The target is a DUF6879 domain-containing protein from Streptomycetaceae.

Target sequence: MSDPLPAAGGTYLDQEAYIADFERRFWNLGSEGFWKLERMQSYDEGDFPSWQALRRGDWEESLRLIEELRTEYEEYYGKISAAGFALHRVRVVERPIAPYIQWELHLLRTKYEYGERVSVLDATEIVGDETGGPLPELCVLGTEAVYVLDYTPAGAPNGAVRHTDPAMVTRARALIRRLHSAGEPLESYFRREVAELPPPRGV

Starting antibody Fv, with heavy (HC) and light (LC) chains each numbered sequentially: VH: QITLKESGPTLVKPTQTLTLTCTVSGFSLIVYQMNWIRQPPGKALEWLGVIFMSGFKIYNAAFMSRLTITKDNSKNQVVLTMNNMDPVDTATYYCARLPRGGGLDNEAYWGQGTLVTVSS VL: DIQMTQSPSSLSASVGDRVTITCKASQDVEEYLAWYQQKPGKAPKLLIYDASTRATGVPDRFSGSGYGTDFTFTISSLQPEDIATYFCQQDLYARKTFGQGTKLEIK

Structure prediction before any mutation:
């Protein structure tokens, strides 16, 4: 899939509308579950404490704040499991590993430990999918919707184009499923490529 | 047992900043949105803003220049800060978990409310 | 912002009467409309959500109907404990808006 799609058939949602629409659908997902593709190498995480600590250069505090999330994640992923669906995430990584990605992989490792199915894919493995440009930021909610996520140049969330056409949703999910299968499980990737990295030198 | 409790000052002078804390128990702020709503004496409810499970915030346009909502998921707290208080801001302030709409979560939970009086 | 207009603003009825309150939205809110009961000095209590679904534990004399912009709330047989102010609230948009309220009194 080299063309996830034009805006035709999609509905633009500003950030307020996107968040409301997402939260209305998320807890009612069926067995097809949640599928996310993360292609950008940095996001603006706003006032997220661990990311703010990373920005200040306080790596030890950043990691400590990630550890504090475990109680929340136990409940969050427990509720997802009880609701009968699963979260899948493909994280595309460019080399050398950016400071944001090194930080995010620590966060994603914690999510992985609580049951998020995270697969890491080196950007060189998707060159064939990217002949027309980088793959989009995608979020697929079961069989009901796919969001093509929009970001500012600084990486801050900026709404989405939502598609509800079943064919479009199926194509987007199939793309992410294929990439997820081609990638490496997060724990294996983390042990090999991340665990021995020195603290990142800034964001 | 789900509970919500507003705490903070009950008397504020004009121009001062109001800070109210909503402490919740029986549910997690990582899963649920939280709203602040106020009711001036004898008047209708006014929605002030919401903080989503993700931390995203939306404020009523009439208050957005002087209103901040934050949360601390680990402390089960949502904090309302409103600058430059005026006597017209005298109201009972509520925090509330409202139904999400169209989903499995169909309950509403309101704090008991706290009356904040703004006068010199 | 979506304006929510209730009618009537106040109403007096006898025990056993059928009571009807209406709520009109300035824009289409689909079925995402809630009805609340508020007694003096108390926080609002949810009665109806999604226009017509009763919340847990709400007596079946309370009902709601409507879609889009026009909504109706009904008490089929008024009871003494139903003295309160009743509010509608739209819930389609993140920016919540409330009706001005209908004060219900018993004759």
């Amino acid at each position: 899939m080299s063309d996830p799609l034009p805006a035709a058939g999609g509905t633009y949602l500003d950030q307020e509308a996107y968040i409301a629409d997402f939260e209305r659908r998320f807890w009612n997902l069926g067995s097809e579950g949640f599928w996310k593709l993360e292609r950008m190498q940095s996001y603006d995480e706003g006032d997220f404490p661990s990311w703010q600590a990373l920005r200040r250069g306080d790596w030890e505090e950043s990691l400590r704040l990630i550890e504090e999330l475990r109680t929340e994640y136990e409940e969050y992923y427990g509720k997802i499991s009880a609701a009968g669906f699963a979260l899948h995430r493909v994280r595309v990584v460019e080399r050398p590993i950016a400071p944001y990605i090194q930080w995010e992989l620590h966060l994603l490792r914690t999510k992985y430990e609580y049951g998020e199915r995270v697969s890491v894919l080196d950007a060189t493995e998707i060159v064939g999918d990217e002949t027309g440009g980088p793959l989009p930021e995608l979020c697929v909610l079961g069989t009901e919707a796919v969001y093509v996520l929009d970001y500012t140049p600084a990486g801050a969330p900026n709404g989405a184009v939502r598609h509800t056409d079943p064919a479009m949703v199926t194509r987007a999910r199939a793309l992410i499923r294929r990439l997820h299968s081609a990638g490496e499980p997060l724990e294996s990737y983390f042990r090999r490529e991340v665990a021995e990295l020195p603290p990142p030198r800034g964001v | 047992q789900i509970t919500l409790k507003e705490s903070g000052p009950t008397l504020v002078k004009p121009t001062q900043t109001l800070t109210l804390t909503c402490t919740v128990s029986g549910f997690s702020l990582i899963v649920y949105q939280m709203n602040w709503i106020r009711q001036p004496p004898g008047k209708a409810l006014e929605w002030l803003g919401v903080i989503f499970m993700s931390g995203f915030k939306i404020y009523n346009a009439a208050f957005m220049s002087r209103l901040t909502i934050t949360k601390d998921n680990s402390k089960n707290q949502v904090v309302l800060t409103m600058n430059n208080m005026d006597p017209v801001d005298t109201a009972t302030y509520y925090c509330a978990r409202l139904p999400r709409g169209g989903g499995l979560d169909n309950e509403a939970y309101w704090g008991q409310g706290t009356l904040v009086t703004v006068s010199s | 912002d979506i304006q929510m207009t209730q009618s009537p603003s106040s109403l007096s009825a006898s025990v056993g009467d059928r009571v009807t309150i209406t709520c009109k939205a300035s824009q289409d809110v689909e079925e995402y409309l809630a009805w609340y009961q508020q007694k003096p000095g108390k926080a609002p209590k949810l009665l109806i959500y999604d226009a017509s679904t009763r919340a847990t534990g709400v007596p079946d004399r309370f009902s709601g109907s409507g879609y889009g912009t026009d909504f109706t709330f009904t008490i089929s047989s008024l009871q003494p404990e139903d003295i309160a102010t009743y509010f509608c609230q739209q819930d389609l948009y993140a920016r919540k808006t409330f009706g001005q309220g209908t004060k219900l009194e018993i004759k």

All structures and changes in binding described here are predicted rather than measured.

## Design 1: HC V31->Q

HC V31, in CDR-H1, rests against target W27 and K79. Introducing V31->Q is predicted to lower binding sharply, so the starting design stands. The variant cannot be placed reliably on the target, leaving its contacts unknown. A longer, polar side chain may be ill suited to a site lined by a tryptophan ring and a lysine's hydrocarbon stem.

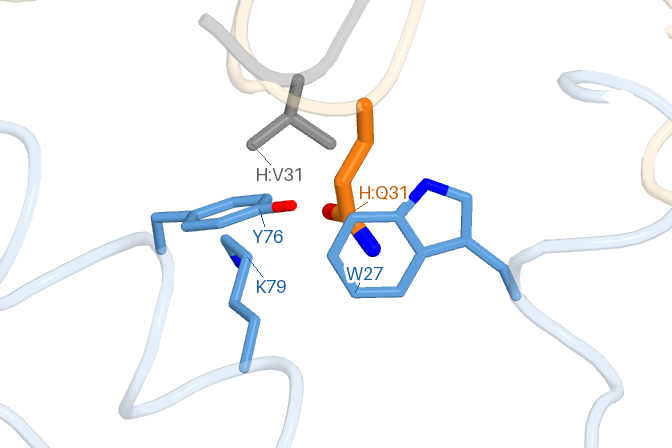
HC V31->Q with target W27, Y76 and K79; close-ups show the old side chain in gray, the new in orange and target residues in blue. These views use one predicted model apiece and draw its polar contacts as dashes; the text counts only contacts that most of the models share.

## Design 2: LC Y93->A

LC Y93, in CDR-L3, has no persistent contact with the target. The Y93->A change increases predicted affinity and is carried forward. Alanine makes no lasting contact either, so direct interactions do not explain the gain. Removing the ring may help the loop settle.

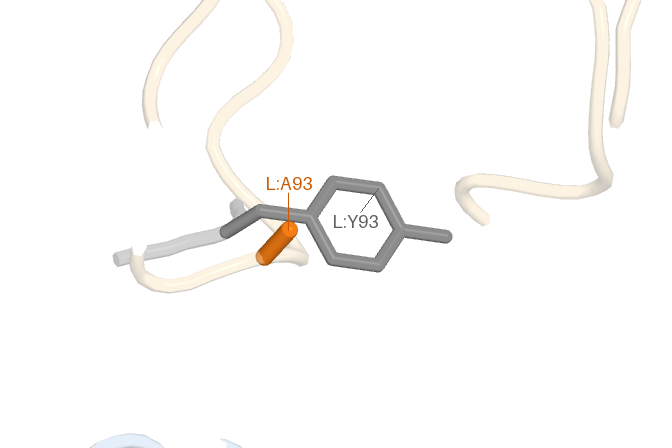
LC Y93->A, with no target residue near enough to draw.

## Design 3: HC I30->V

HC I30, in CDR-H1, lies against target E72, E75 and Y76. I would call I30->V a winner for predicted binding, and it is kept. Valine touches only E72, while HC V31 gains target Y76 and HC D105 forms a salt bridge with target K79. HC M53 and R100 lose some packing. The shorter side chain may let the loops reseat, though no single contact clearly accounts for the benefit.

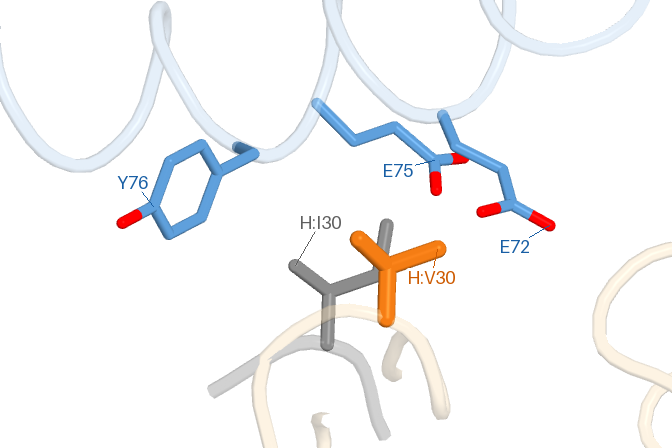
HC I30->V with target E72, E75 and Y76.

## Design 4: HC Y32->E

HC Y32, in CDR-H1, only grazes target K79. Y32->E makes modelled binding little different from that of the best design so far and is not adopted. Despite its complementary charge, glutamate finds no stable partner, and the salt bridge from HC D105 to K79 disappears. Neither the ring nor that bridge seems essential.

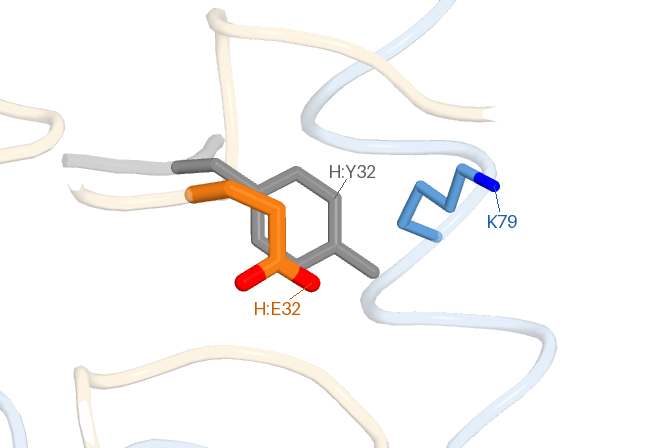
HC Y32->E with target K79.

## Design 5: LC D91->Y

LC D91, in CDR-L3, makes a backbone hydrogen bond with target R24. In silico, D91->Y should raise affinity, and it joins the retained edits. The hydrogen bond persists, while HC M53 gains packing against target F22 and F26, and HC R100 against target E23; some other HC contacts lapse. The benefit is probably indirect, with a neutral ring supporting the neighbouring loops better than a carboxylate.

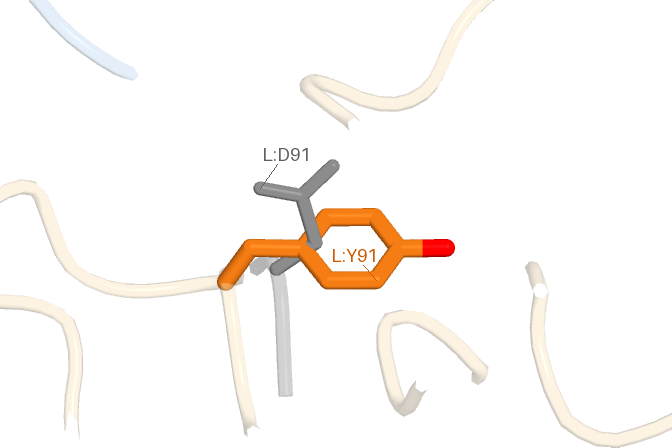
LC D91->Y, with no target residue within drawing range.

## Design 6: HC M53->I

HC M53, in CDR-H2, nestles among target F22, E23, F26 and W27 and makes a backbone hydrogen bond with E23. M53->I appears detrimental to predicted binding, so methionine stays. Isoleucine keeps the interactions with E23 but loses the aromatic contacts. Its shorter, branched side chain probably cannot reach as far as flexible methionine.

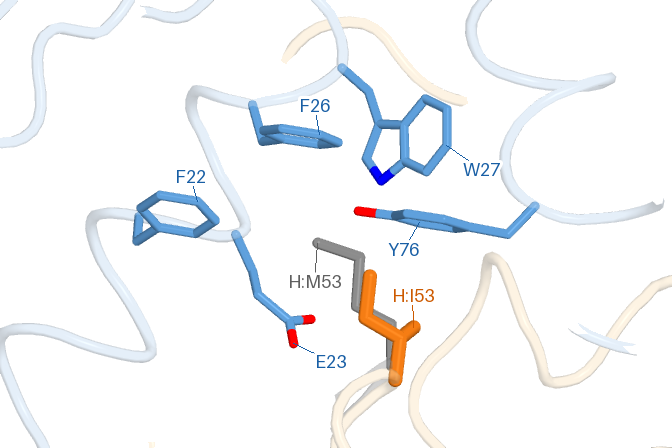
HC M53->I with target F22, E23, F26, W27 and Y76.

## Design 7: LC A94->L

LC A94, in CDR-L3, sits against target E16. Introducing A94->L is expected to lower binding greatly, and the edit is discarded. No trustworthy model of the complex emerges. Leucine may simply be too large for the space beside E16.

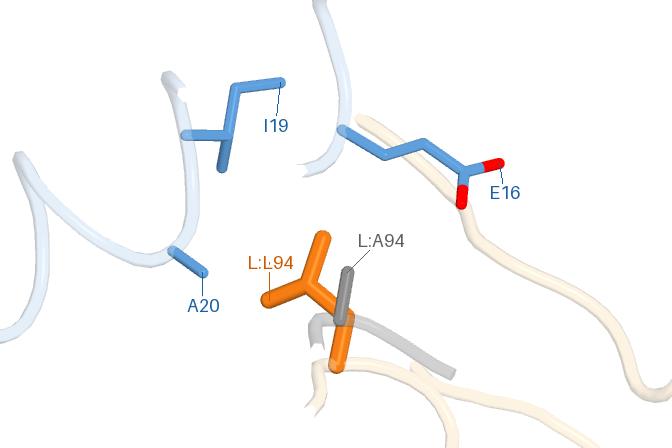
LC A94->L with target E16, I19 and A20.

## Design 8: LC Y91->F

LC Y91 engages target R24 through a backbone hydrogen bond. The Y91->F change does not appreciably alter computed affinity, and tyrosine is retained. Phenylalanine preserves the bond, suggesting that the advantage over aspartate comes from the ring or the loss of charge rather than the hydroxyl.

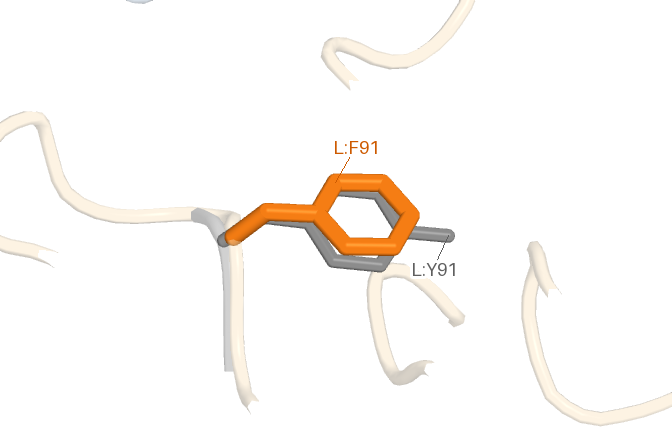
LC Y91->F, with no target residue close enough to show.

## Design 9: HC F52->I

HC F52, in CDR-H2, covers target I19 and E23. I would count F52->I as a loss for predicted binding, and it is set aside. Isoleucine still touches both residues, but adjacent HC M53 loses its backbone hydrogen bond to E23 and its packing against target F22 and W27. The ring may therefore help position its neighbour.

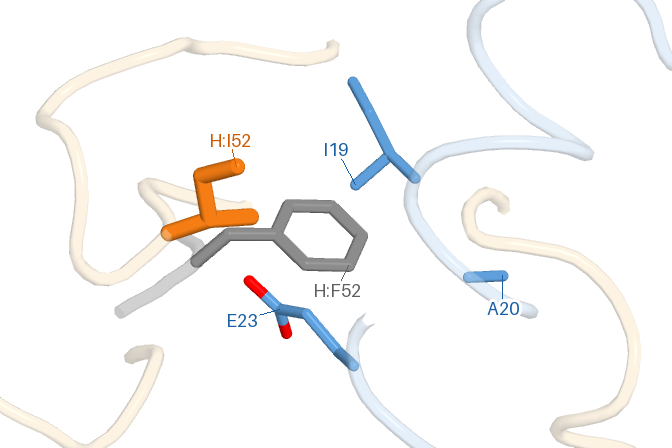
HC F52->I with target I19, A20 and E23.

## Design 10: HC F56->I

HC F56, also in CDR-H2, leans on target I19. F56->I makes essentially no difference to modelled binding and is not taken up. Isoleucine maintains the contact, which apparently does not require an aromatic ring.

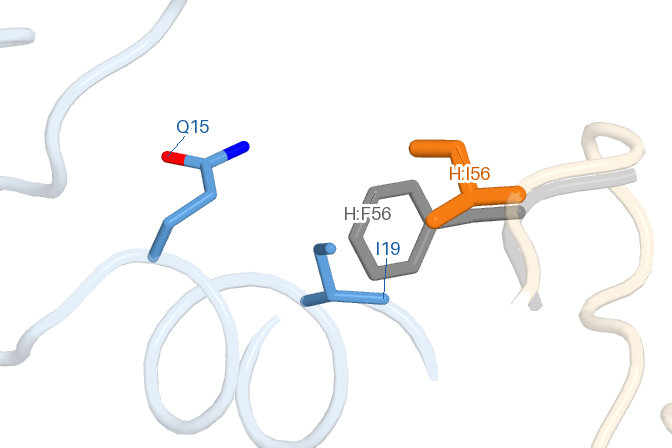
HC F56->I with target Q15 and I19.

## Design 11: HC F52->Y

This edit adds a hydroxyl to HC F52, the ring lying over target I19 and E23. In silico, F52->Y should lower affinity, so phenylalanine remains. Tyrosine keeps both contacts, but HC R100 loses its packing and backbone hydrogen bond with target R24. The added polar group may disturb CDR-H3, suggesting, with the isoleucine result, a site closely fitted to phenylalanine.

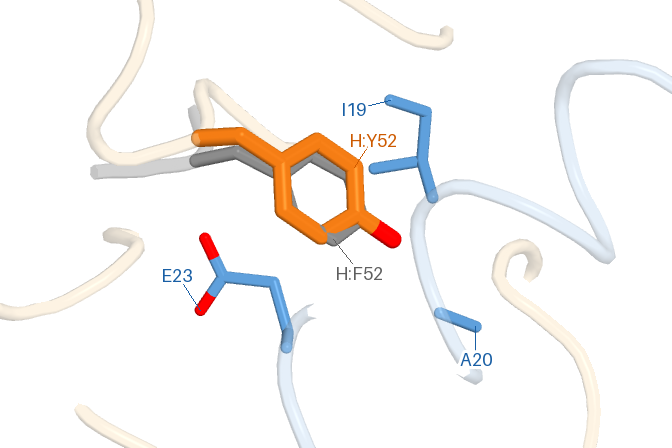
HC F52->Y with target I19, A20 and E23.

## Design 12: HC F56->Y

Here a hydroxyl is added to HC F56, which contacts target I19. F56->Y appears inconsequential for predicted binding, and the best design so far is unchanged. Tyrosine reaches target Q15 as well as I19, to no evident advantage. The position seems to accept various bulky, largely hydrophobic side chains.

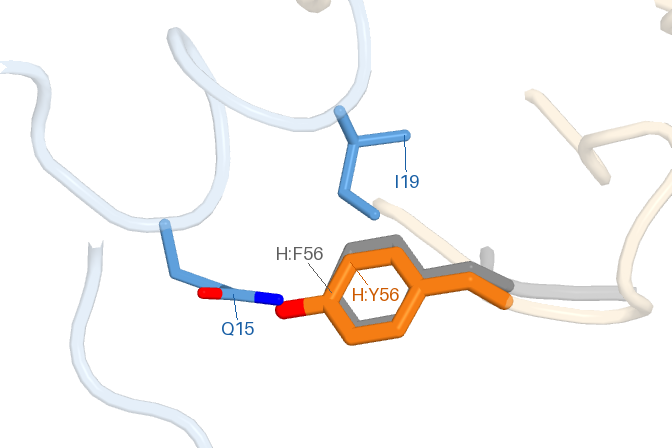
HC F56->Y with target Q15 and I19.

## Design 13: HC I58->A

HC I58, in CDR-H2, abuts target E16. Introducing I58->A is predicted to raise binding, and the edit is kept. Alanine still touches E16, while HC F52 gains target A20 and HC F56 gains E16. Less hydrophobic bulk beside the glutamate probably lets the loop lie closer to the target helix.

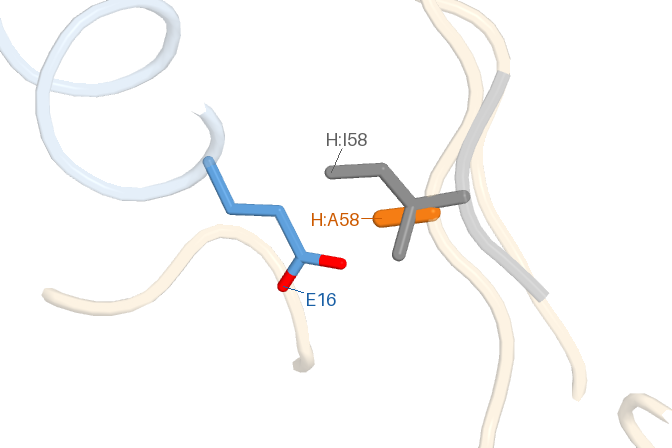
HC I58->A with target E16.

## Design 14: LC Y32->F

LC Y32, in CDR-L1, lies against target R24. The Y32->F change leaves computed affinity about the same and is not adopted. Phenylalanine makes the same contact, implying that the hydroxyl contributes little.

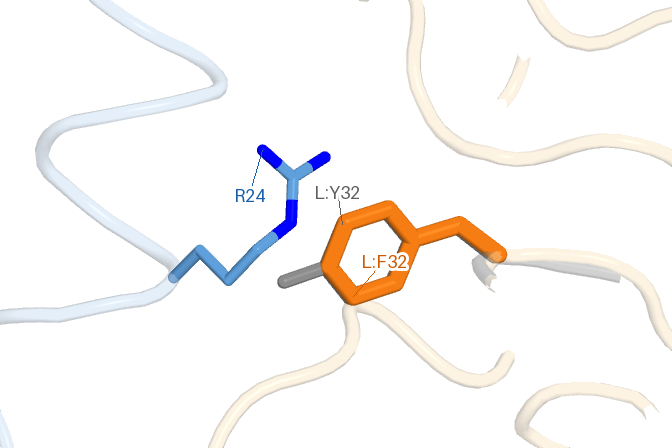
LC Y32->F with target R24.

## What the predictions favor

The best design overall is design 13, which combines HC I30->V and I58->A with LC D91->Y and Y93->A. Its interface is modelled with confidence, and its predicted binding is far better than that of the start.

Final sequence: VH: QITLKESGPTLVKPTQTLTLTCTVSGFSLVVYQMNWIRQPPGKALEWLGVIFMSGFKAYNAAFMSRLTITKDNSKNQVVLTMNNMDPVDTATYYCARLPRGGGLDNEAYWGQGTLVTVSS VL: DIQMTQSPSSLSASVGDRVTITCKASQDVEEYLAWYQQKPGKAPKLLIYDASTRATGVPDRFSGSGYGTDFTFTISSLQPEDIATYFCQQYLAARKTFGQGTKLEIK

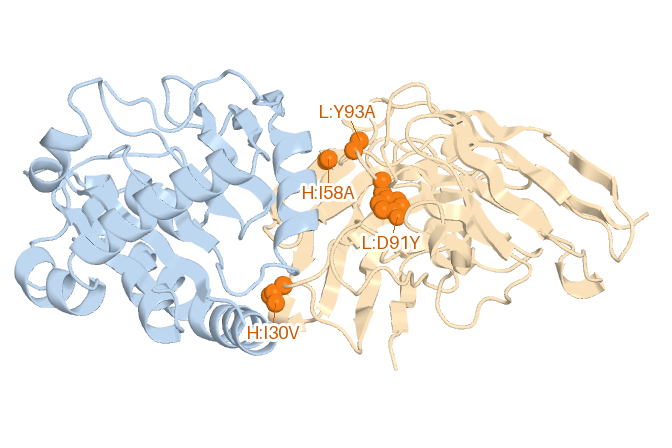
The final complex, with the target in pale blue, the binder in pale orange and side chains that differ from the start as orange spheres.

The modelled interface centres on the target stretch from Q15 to W27. Target E23 takes a hydrogen bond from HC Q33 and a salt bridge from HC R100, target E16 pairs with LC R95, and target R24 makes backbone hydrogen bonds with LC Y91, LC L92 and HC R100. Further out, CDR-H1 meets the target helix spanning E72 to K79, and HC K57 pairs with target D47. These salt bridges were not probed by edits, so their importance is inferred from structure alone.

The predictions favor phenylalanine at HC 52 and a long, flexible methionine at HC 53 to reach the target's aromatic residues. They prefer compact side chains around that core: valine at HC 30 and 31, and alanine at HC 58, LC 93 and LC 94. Either tyrosine or phenylalanine serves at LC 32 and 91, and HC 56 accepts both as well as isoleucine. They disfavor isoleucine or tyrosine at HC 52, isoleucine at HC 53, aspartate at LC 91 and, most strongly, polar glutamine at HC 31 and bulky leucine at LC 94.